Q: How does a small protein grip a patch of strands and loops where greasy side chains alternate with polar ones? Burying the first kind is favorable, but the second need partners to replace the water they lose. The target is the Big-1 domain of YeeJ, an inverse autotransporter adhesin from Escherichia coli O157:H7.

Target sequence: KLTLSASSPLIGVNSPTGATLTATLTSANGTPVEGQVINFSVTPEGATLSGGKVRTNSSGQAPVVLTSNKVGTYTVTASFHNGVTIQTQTIVKV

Starting minibinder, 92 residues: SEIRFTVEDENGRILLIISEDEATAALAFLERALGVPISEVSEATFRVNEDSPDDALVDVELLRNGRRESRRIPKRDFRRFQDLLMEYALSQ

The two are predicted to dock like this:
């Protein structure tokens, strides 16, 4: 199971802390999955992600930080590709 | 050779893309649960209520040989399909 959550659904323009997007990858039994690469992207243009590929940690989490100096509604996609493709999205407003 | 699965619930939509030669255990299970040859399916949409019990029915809309068909499977079977899919993906 892959989920994506944001520390805040709304951040200010030029927020120095931004919004932290955390992808969580768990097995069927709820066990966290460590060491898997999660790919992140954002649309439309105008926001910056701290990284595009992040491995899940021991808690099954892969965090990235979204910042932007442009007002907009940004869709962040987290995807997991390992023989199959699984992706999920969330929205952050700036 | 790719099958597109969409899982819709009250919280959003998840896209799954599976090649027919990948995750064969998961696809074989789904074929039995749906009662259709999975090789004939190009798209499937599951409409799931996260709060429903495991014996509630999940609506499945299929695009099979270019035609739309509807099926219903127990939520537990949908969950088993997801579990098998994730087990395959993590073993790669």
């Amino acid at each position: 199971k892959l989920t994506l959550s944001a520390s805040s659904p709304l951040i200010g323009v030029n927020s120095p802390t931004g919004a932290t997007l955390t992808a969580t990858l768990t097995s069927a039994n709820g066990t966290p999955v460590e060491g898997q690469v999660i790919n992140f992207s954002v649309t439309p243009e105008g926001a910056t992600l701290s990284g595009g590929k992040v491995r899940t940690n021991s808690s099954g989490q892969a965090p990235v930080v979204l910042t932007s100096n442009k007002v907009g509604t940004y869709t962040v996609t987290a995807s997991f590709h390992n023989g199959v493709t699984i992706q999920t999205q969330t929205i952050v407003k700036v | 050779s790719e099958i597109r699965f969409t899982v819709e619930d009250e919280n959003g939509r998840i896209l799954l893309i599976i090649s027919e030669d990948e995750a064969t255990a998961a696809l074989a299970f789904l074929e039995r649960a749906l009662g259709v040859p999975i090789s004939e399916v190009s798209e499937a949409t599951f409409r799931v209520n996260e709060d429903s019990p495991d014996d509630a029915l999940v609506d499945v809309e299929l695009l099979r040989n270019g035609r739309r068909e509807s099926r219903r499977i127990p939520k537990r079977d949908f969950r088993r399909f997801q579990d098998l899919l994730m087990e395959y993906a993590l073993s790669q």

A: Each variant is compared with the template, meaning the best design so far, and every substitution is in the binder. All structures and binding changes here are computed, not measured.

Q: Should p.Met86Leu be considered a gain-of-binding variant?

A: No, predicted binding stays equally poor. With either side chain at this position in helix 2, the binder cannot be placed reliably on the target. The starting design remains the template.

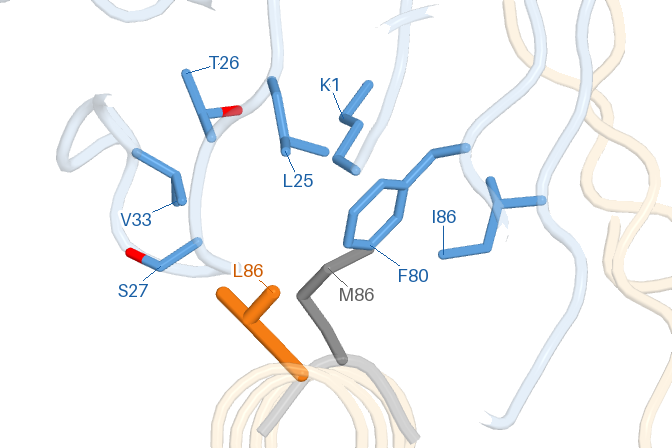
Substitution p.Met86Leu, with the old side chain gray, the new one orange, and target residues including Lys1, Phe80 and Ile86 blue. The close-ups each come from a single predicted structure, whose polar contacts are dashed; some don't hold up in repeat predictions, and the text doesn't count them.

Q: Is p.Arg79Glu likely to reinforce the interaction?

A: Yes, it is predicted to, and this becomes the template. The binder now adopts a defined pose, although Glu79 in helix 2 makes no lasting contact with the target. The charge reversal may act indirectly.

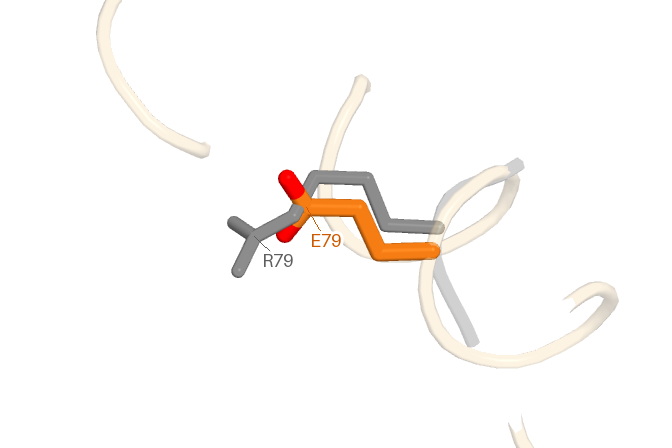
Substitution p.Arg79Glu, with no target residue near enough to draw.

Q: What would you expect from p.Asp9Tyr + p.Leu16Ala + p.Gln92Ser?

A: Expect weaker binding, so the template stays. In the template, Leu16 in strand 2 rests against target Ile86 and the terminal Gln92 against target Asn82, while loop residue Asp9 has no steady partner. The variant's placement is uncertain. Trimming leucine plausibly costs hydrophobic contact, but its share is not isolated.

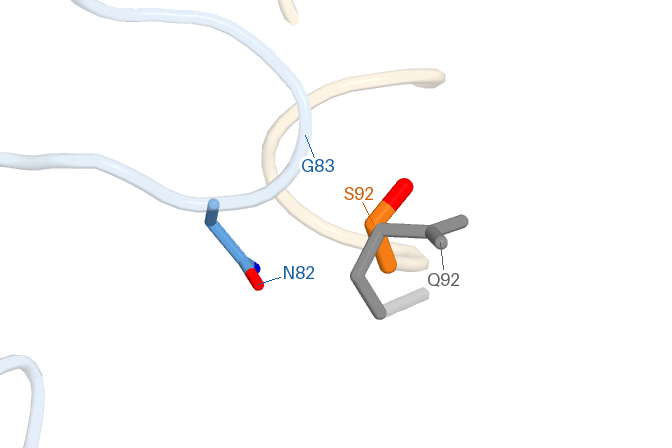
Substitution p.Gln92Ser beside target Asn82 and Gly83.

Q: Does p.Leu16Ser + p.Glu50Gln hurt or help?

A: It hurts predicted binding and is dropped. A small polar serine replaces the leucine against target Ile86, and loop residue Glu50 gives up the charge behind its salt bridge to target Lys1. Either could explain why the pose becomes unreliable.

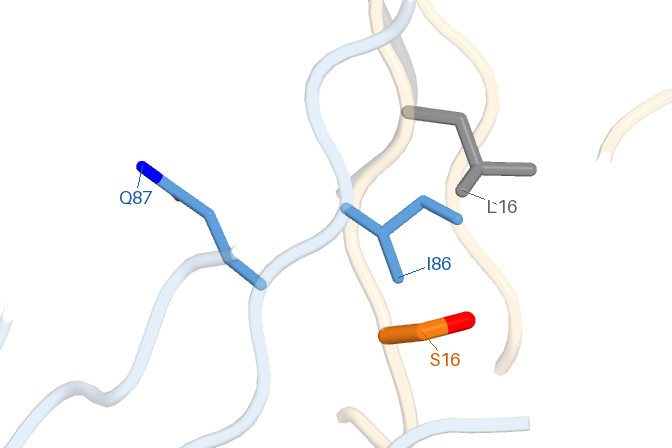
Substitution p.Leu16Ser near target Ile86 and Gln87, with the old binder laid onto the new pose.

Q: Does p.Thr6Glu + p.Leu15Ile + p.Glu50Ser count as a gain of binding?

A: No, it is a predicted loss and is set aside. Binder Leu15 in strand 2 had touched target Gln87 and shared a backbone hydrogen bond with it, whereas Thr6 in strand 1 had no stable contact. Now no clear pose emerges. Isoleucine's branching near the backbone might disturb the pairing, and serine cannot keep the salt bridge to target Lys1.

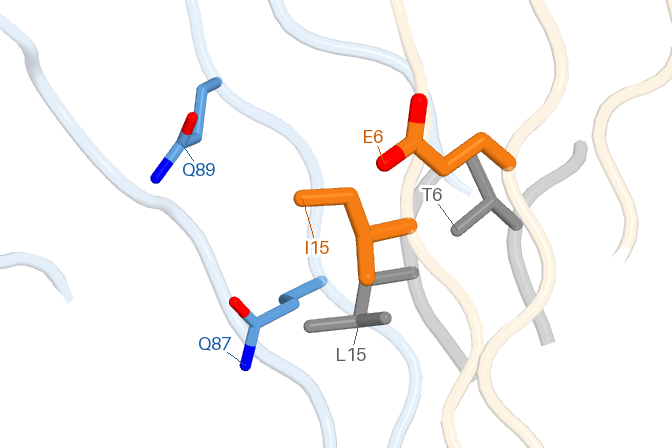
Substitutions p.Thr6Glu + p.Leu15Ile with target Gln87 and Gln89.

Q: Would p.Glu20Ala reinforce the interaction?

A: No, predicted binding is left about as it is, and so is the template. Glu20 in strand 2 has no persistent target contact to lose, though the binder's placement becomes uncertain with alanine.

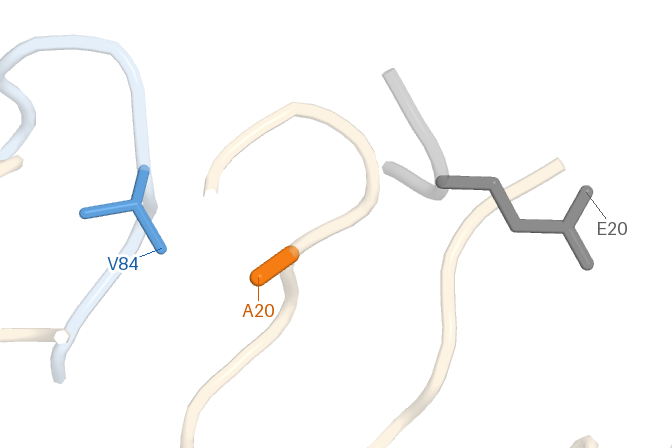
Substitution p.Glu20Ala near target Val84, with the old binder superimposed on the new pose.

Q: What should happen with p.Val7Ile + p.Ala23Pro + p.Glu50Pro?

A: Expect weaker binding, and the template is unchanged. Val7 in strand 1 had no steady partner, loop residue Ala23 only grazed target Val84, and Glu50 paired with target Lys1. The variant has no dependable pose, perhaps because the salt bridge is gone or a proline restricts its loop.

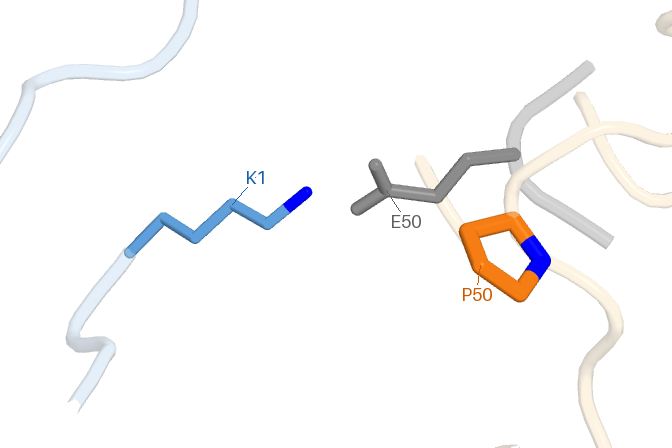
Substitution p.Glu50Pro beside target Lys1.

Q: Say whether p.Glu20Ala + p.Leu85Met hurts or helps.

A: It helps greatly in the prediction and becomes the template. Ala20 now meets target Val84, which Met85 in helix 2 also touches, as leucine did. The pose shifts along the target strand: binder Ile17 trades its backbone pairing with target Thr85 for pairing and packing with Gln87, while binder Leu15 leaves Gln87 and hydrogen-bonds through its backbone to target Thr88. Since Ala20 alone is neutral, the gain seems to need methionine, by itself or together with alanine.

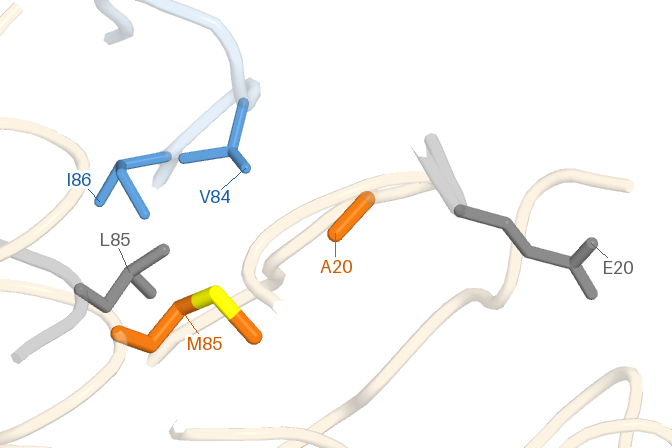
Substitutions p.Glu20Ala + p.Leu85Met with target Val84 and Ile86.

Q: Is p.Ile18Leu a gain-of-binding variant?

A: No, predicted binding falls sharply, so Ile18 stays. Both side chains lie against target Ile86 from strand 2, and binder Glu87 even gains a contact with target Ala28. The contacts do not explain the loss, though isoleucine's shape and preference for strands may matter.

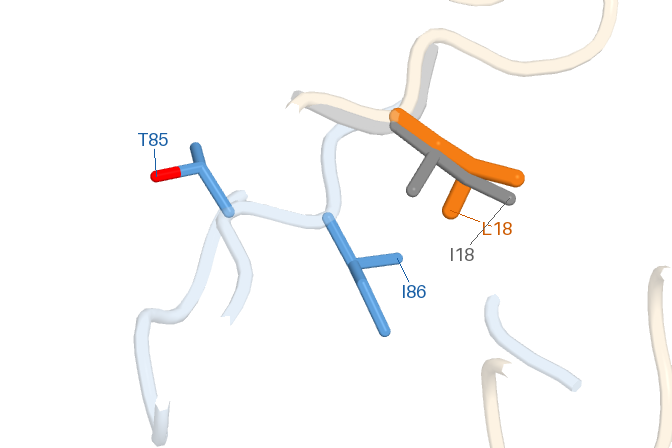
Substitution p.Ile18Leu beside target Thr85 and Ile86.

Q: Is the interaction likely to be reinforced by p.Ile14Thr + p.Leu16Ala?

A: No, it is predicted to be badly undermined, and the template stands. Loop residue Ile14 had leaned on target Gln89, and Leu16 on target Ile86. Both replacements offer less nonpolar surface, which may be why the binder no longer settles into a clear position.

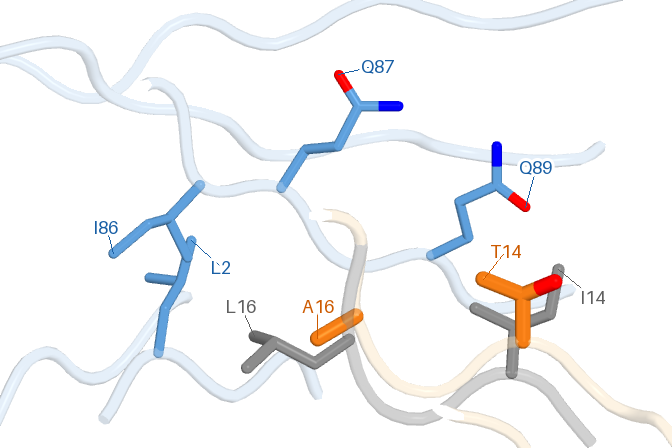
Substitutions p.Ile14Thr + p.Leu16Ala with target Leu2, Ile86, Gln87 and Gln89.

Q: What would you expect from p.Ile14Thr + p.Ile17Val?

A: Expect much weaker binding, so neither is kept. Thr14 loses the contact with target Gln89, while Val17 preserves both backbone pairing and packing with target Gln87. Binder Met86 also picks up target Leu25. The lost contact points toward position 14, but shortening residue 17 could contribute.

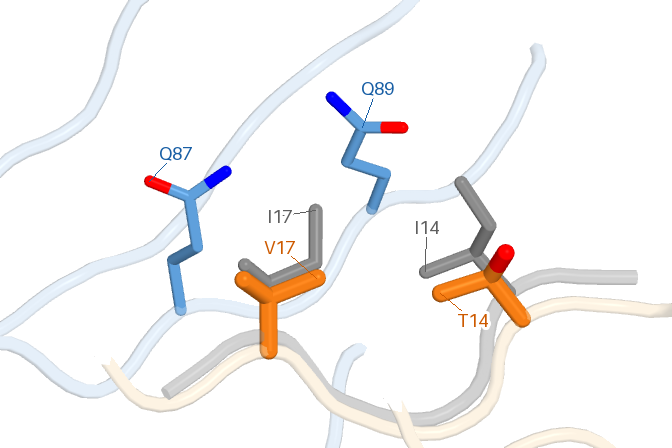
Substitutions p.Ile14Thr + p.Ile17Val beside target Gln87 and Gln89.

Q: Does p.Arg13Ser + p.Ile17Leu + p.Met86Glu help or hurt?

A: It severely hurts modelled binding and is discarded. Loop residue Arg13 had hydrogen-bonded to target Thr90, Ile17 had paired with target Gln87, and Met86 had nestled against target Lys1 and Ile86. No reliable pose remains. Burying glutamate beside isoleucine could be costly even with a lysine nearby, though the three effects cannot be separated.

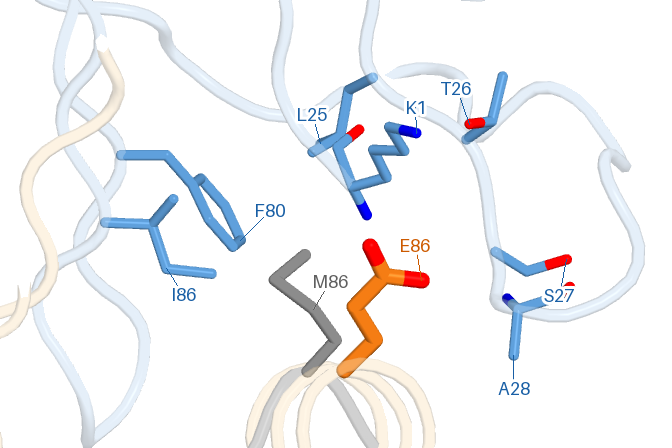
Substitution p.Met86Glu among target residues including Lys1, Leu25, Phe80 and Ile86.

Q: Should p.Ser19Thr + p.Ala25Glu be considered a gain of binding?

A: Yes, it gains predicted binding and becomes the template. Thr19 in strand 2 keeps serine's backbone hydrogen bond with target Thr85, and position 25 in helix 1 has no steady contact before or after. Threonine may stabilize the strand, but the contacts single out neither substitution.

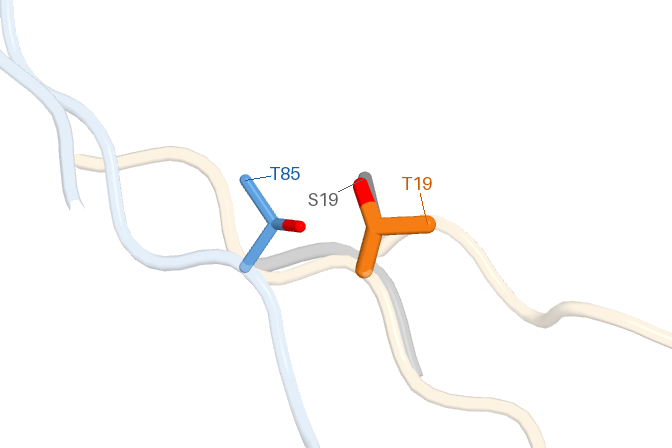
Substitution p.Ser19Thr beside target Thr85.

Q: Would p.Thr19His + p.Met86Ser + p.Leu90Tyr reinforce the interaction?

A: No, the prediction is far weaker, and the template is retained. Leu90 in helix 2 had fitted among target Leu25, Ser27, Val33 and Phe80, where tyrosine may be too bulky. Serine offers little to replace Met86 against target Lys1 and Ile86, and histidine might unsettle the pairing with target Thr85. Any of these could account for the now uncertain pose.

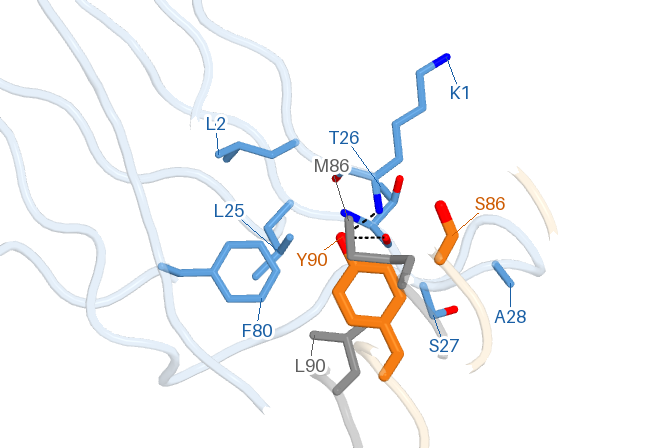
Substitutions p.Met86Ser + p.Leu90Tyr with target residues including Lys1, Leu25, Ser27 and Phe80.

Q: What would you expect with p.Ala23Pro + p.Arg32Ala + p.Pro53Ser?

A: Expect slightly stronger binding, and all three are carried forward. Loop positions 23 and 53 and position 32 in helix 1 have no lasting target contact in either design, and binder Ala20 loses touch with target Val84. The contacts leave this small gain unexplained.

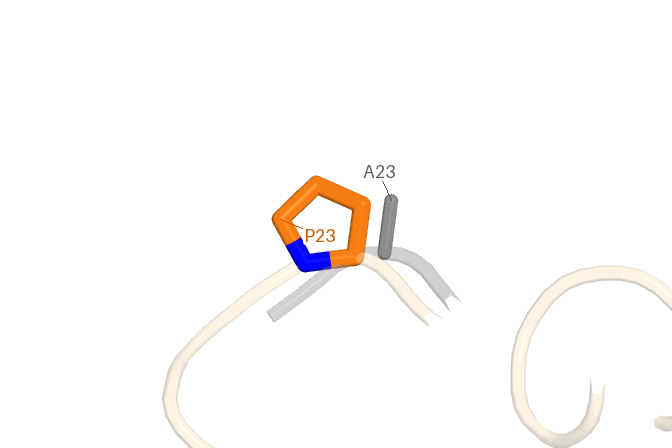
Substitution p.Ala23Pro, with no target residue close enough to show.

Q: Which design comes out best overall?

A: The one carrying p.Ser19Thr + p.Glu20Ala + p.Ala23Pro + p.Ala25Glu + p.Arg32Ala + p.Pro53Ser + p.Arg79Glu + p.Leu85Met. It is predicted to bind far better than the start, with a confidently modelled interface.

Its sequence: SEIRFTVEDENGRILLIITADEPTEALAFLEAALGVPISEVSEATFRVNEDSSDDALVDVELLRNGRRESRRIPKRDFERFQDLMMEYALSQ

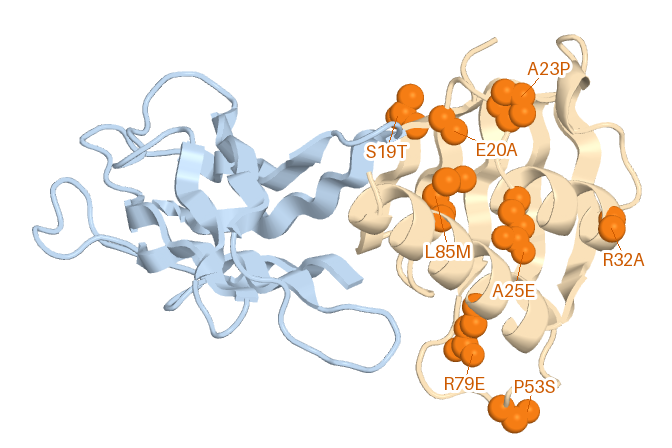
The whole final complex, with the target pale blue, the binder pale orange, and side chains that differ from the start as orange spheres.

Q: What does this target want from a binder?

A: The predictions favor a strand that satisfies the target's backbone, beside a helix that covers its nonpolar side chains. Along the strand, binder Leu15, Ile17 and Thr19 make backbone hydrogen bonds to target Thr88, Gln87 and Thr85 respectively. Isoleucine is favored at binder position 18, against target Ile86, and probably at 14, against target Gln89.

On the helix, the favored side chains are mostly hydrophobic. Binder Met85 and Tyr88 cover target Val84, Met86 and the small Ala89 meet target Ile86, and Leu90 sits among target Leu25, Val33 and Phe80. The polar binder residues Asp83 and Gln92 touch target Ala28 and Asn82. Away from these contacts, glutamate is preferred to arginine at binder position 79.

The clearest thing to avoid in the binder is leucine at 18. With less certainty, because the substitutions come in groups, the predictions also disfavor smaller or polar residues at 14, 16 and 86, tyrosine at 90, and, at least in the earlier pose, removing the charge at 50.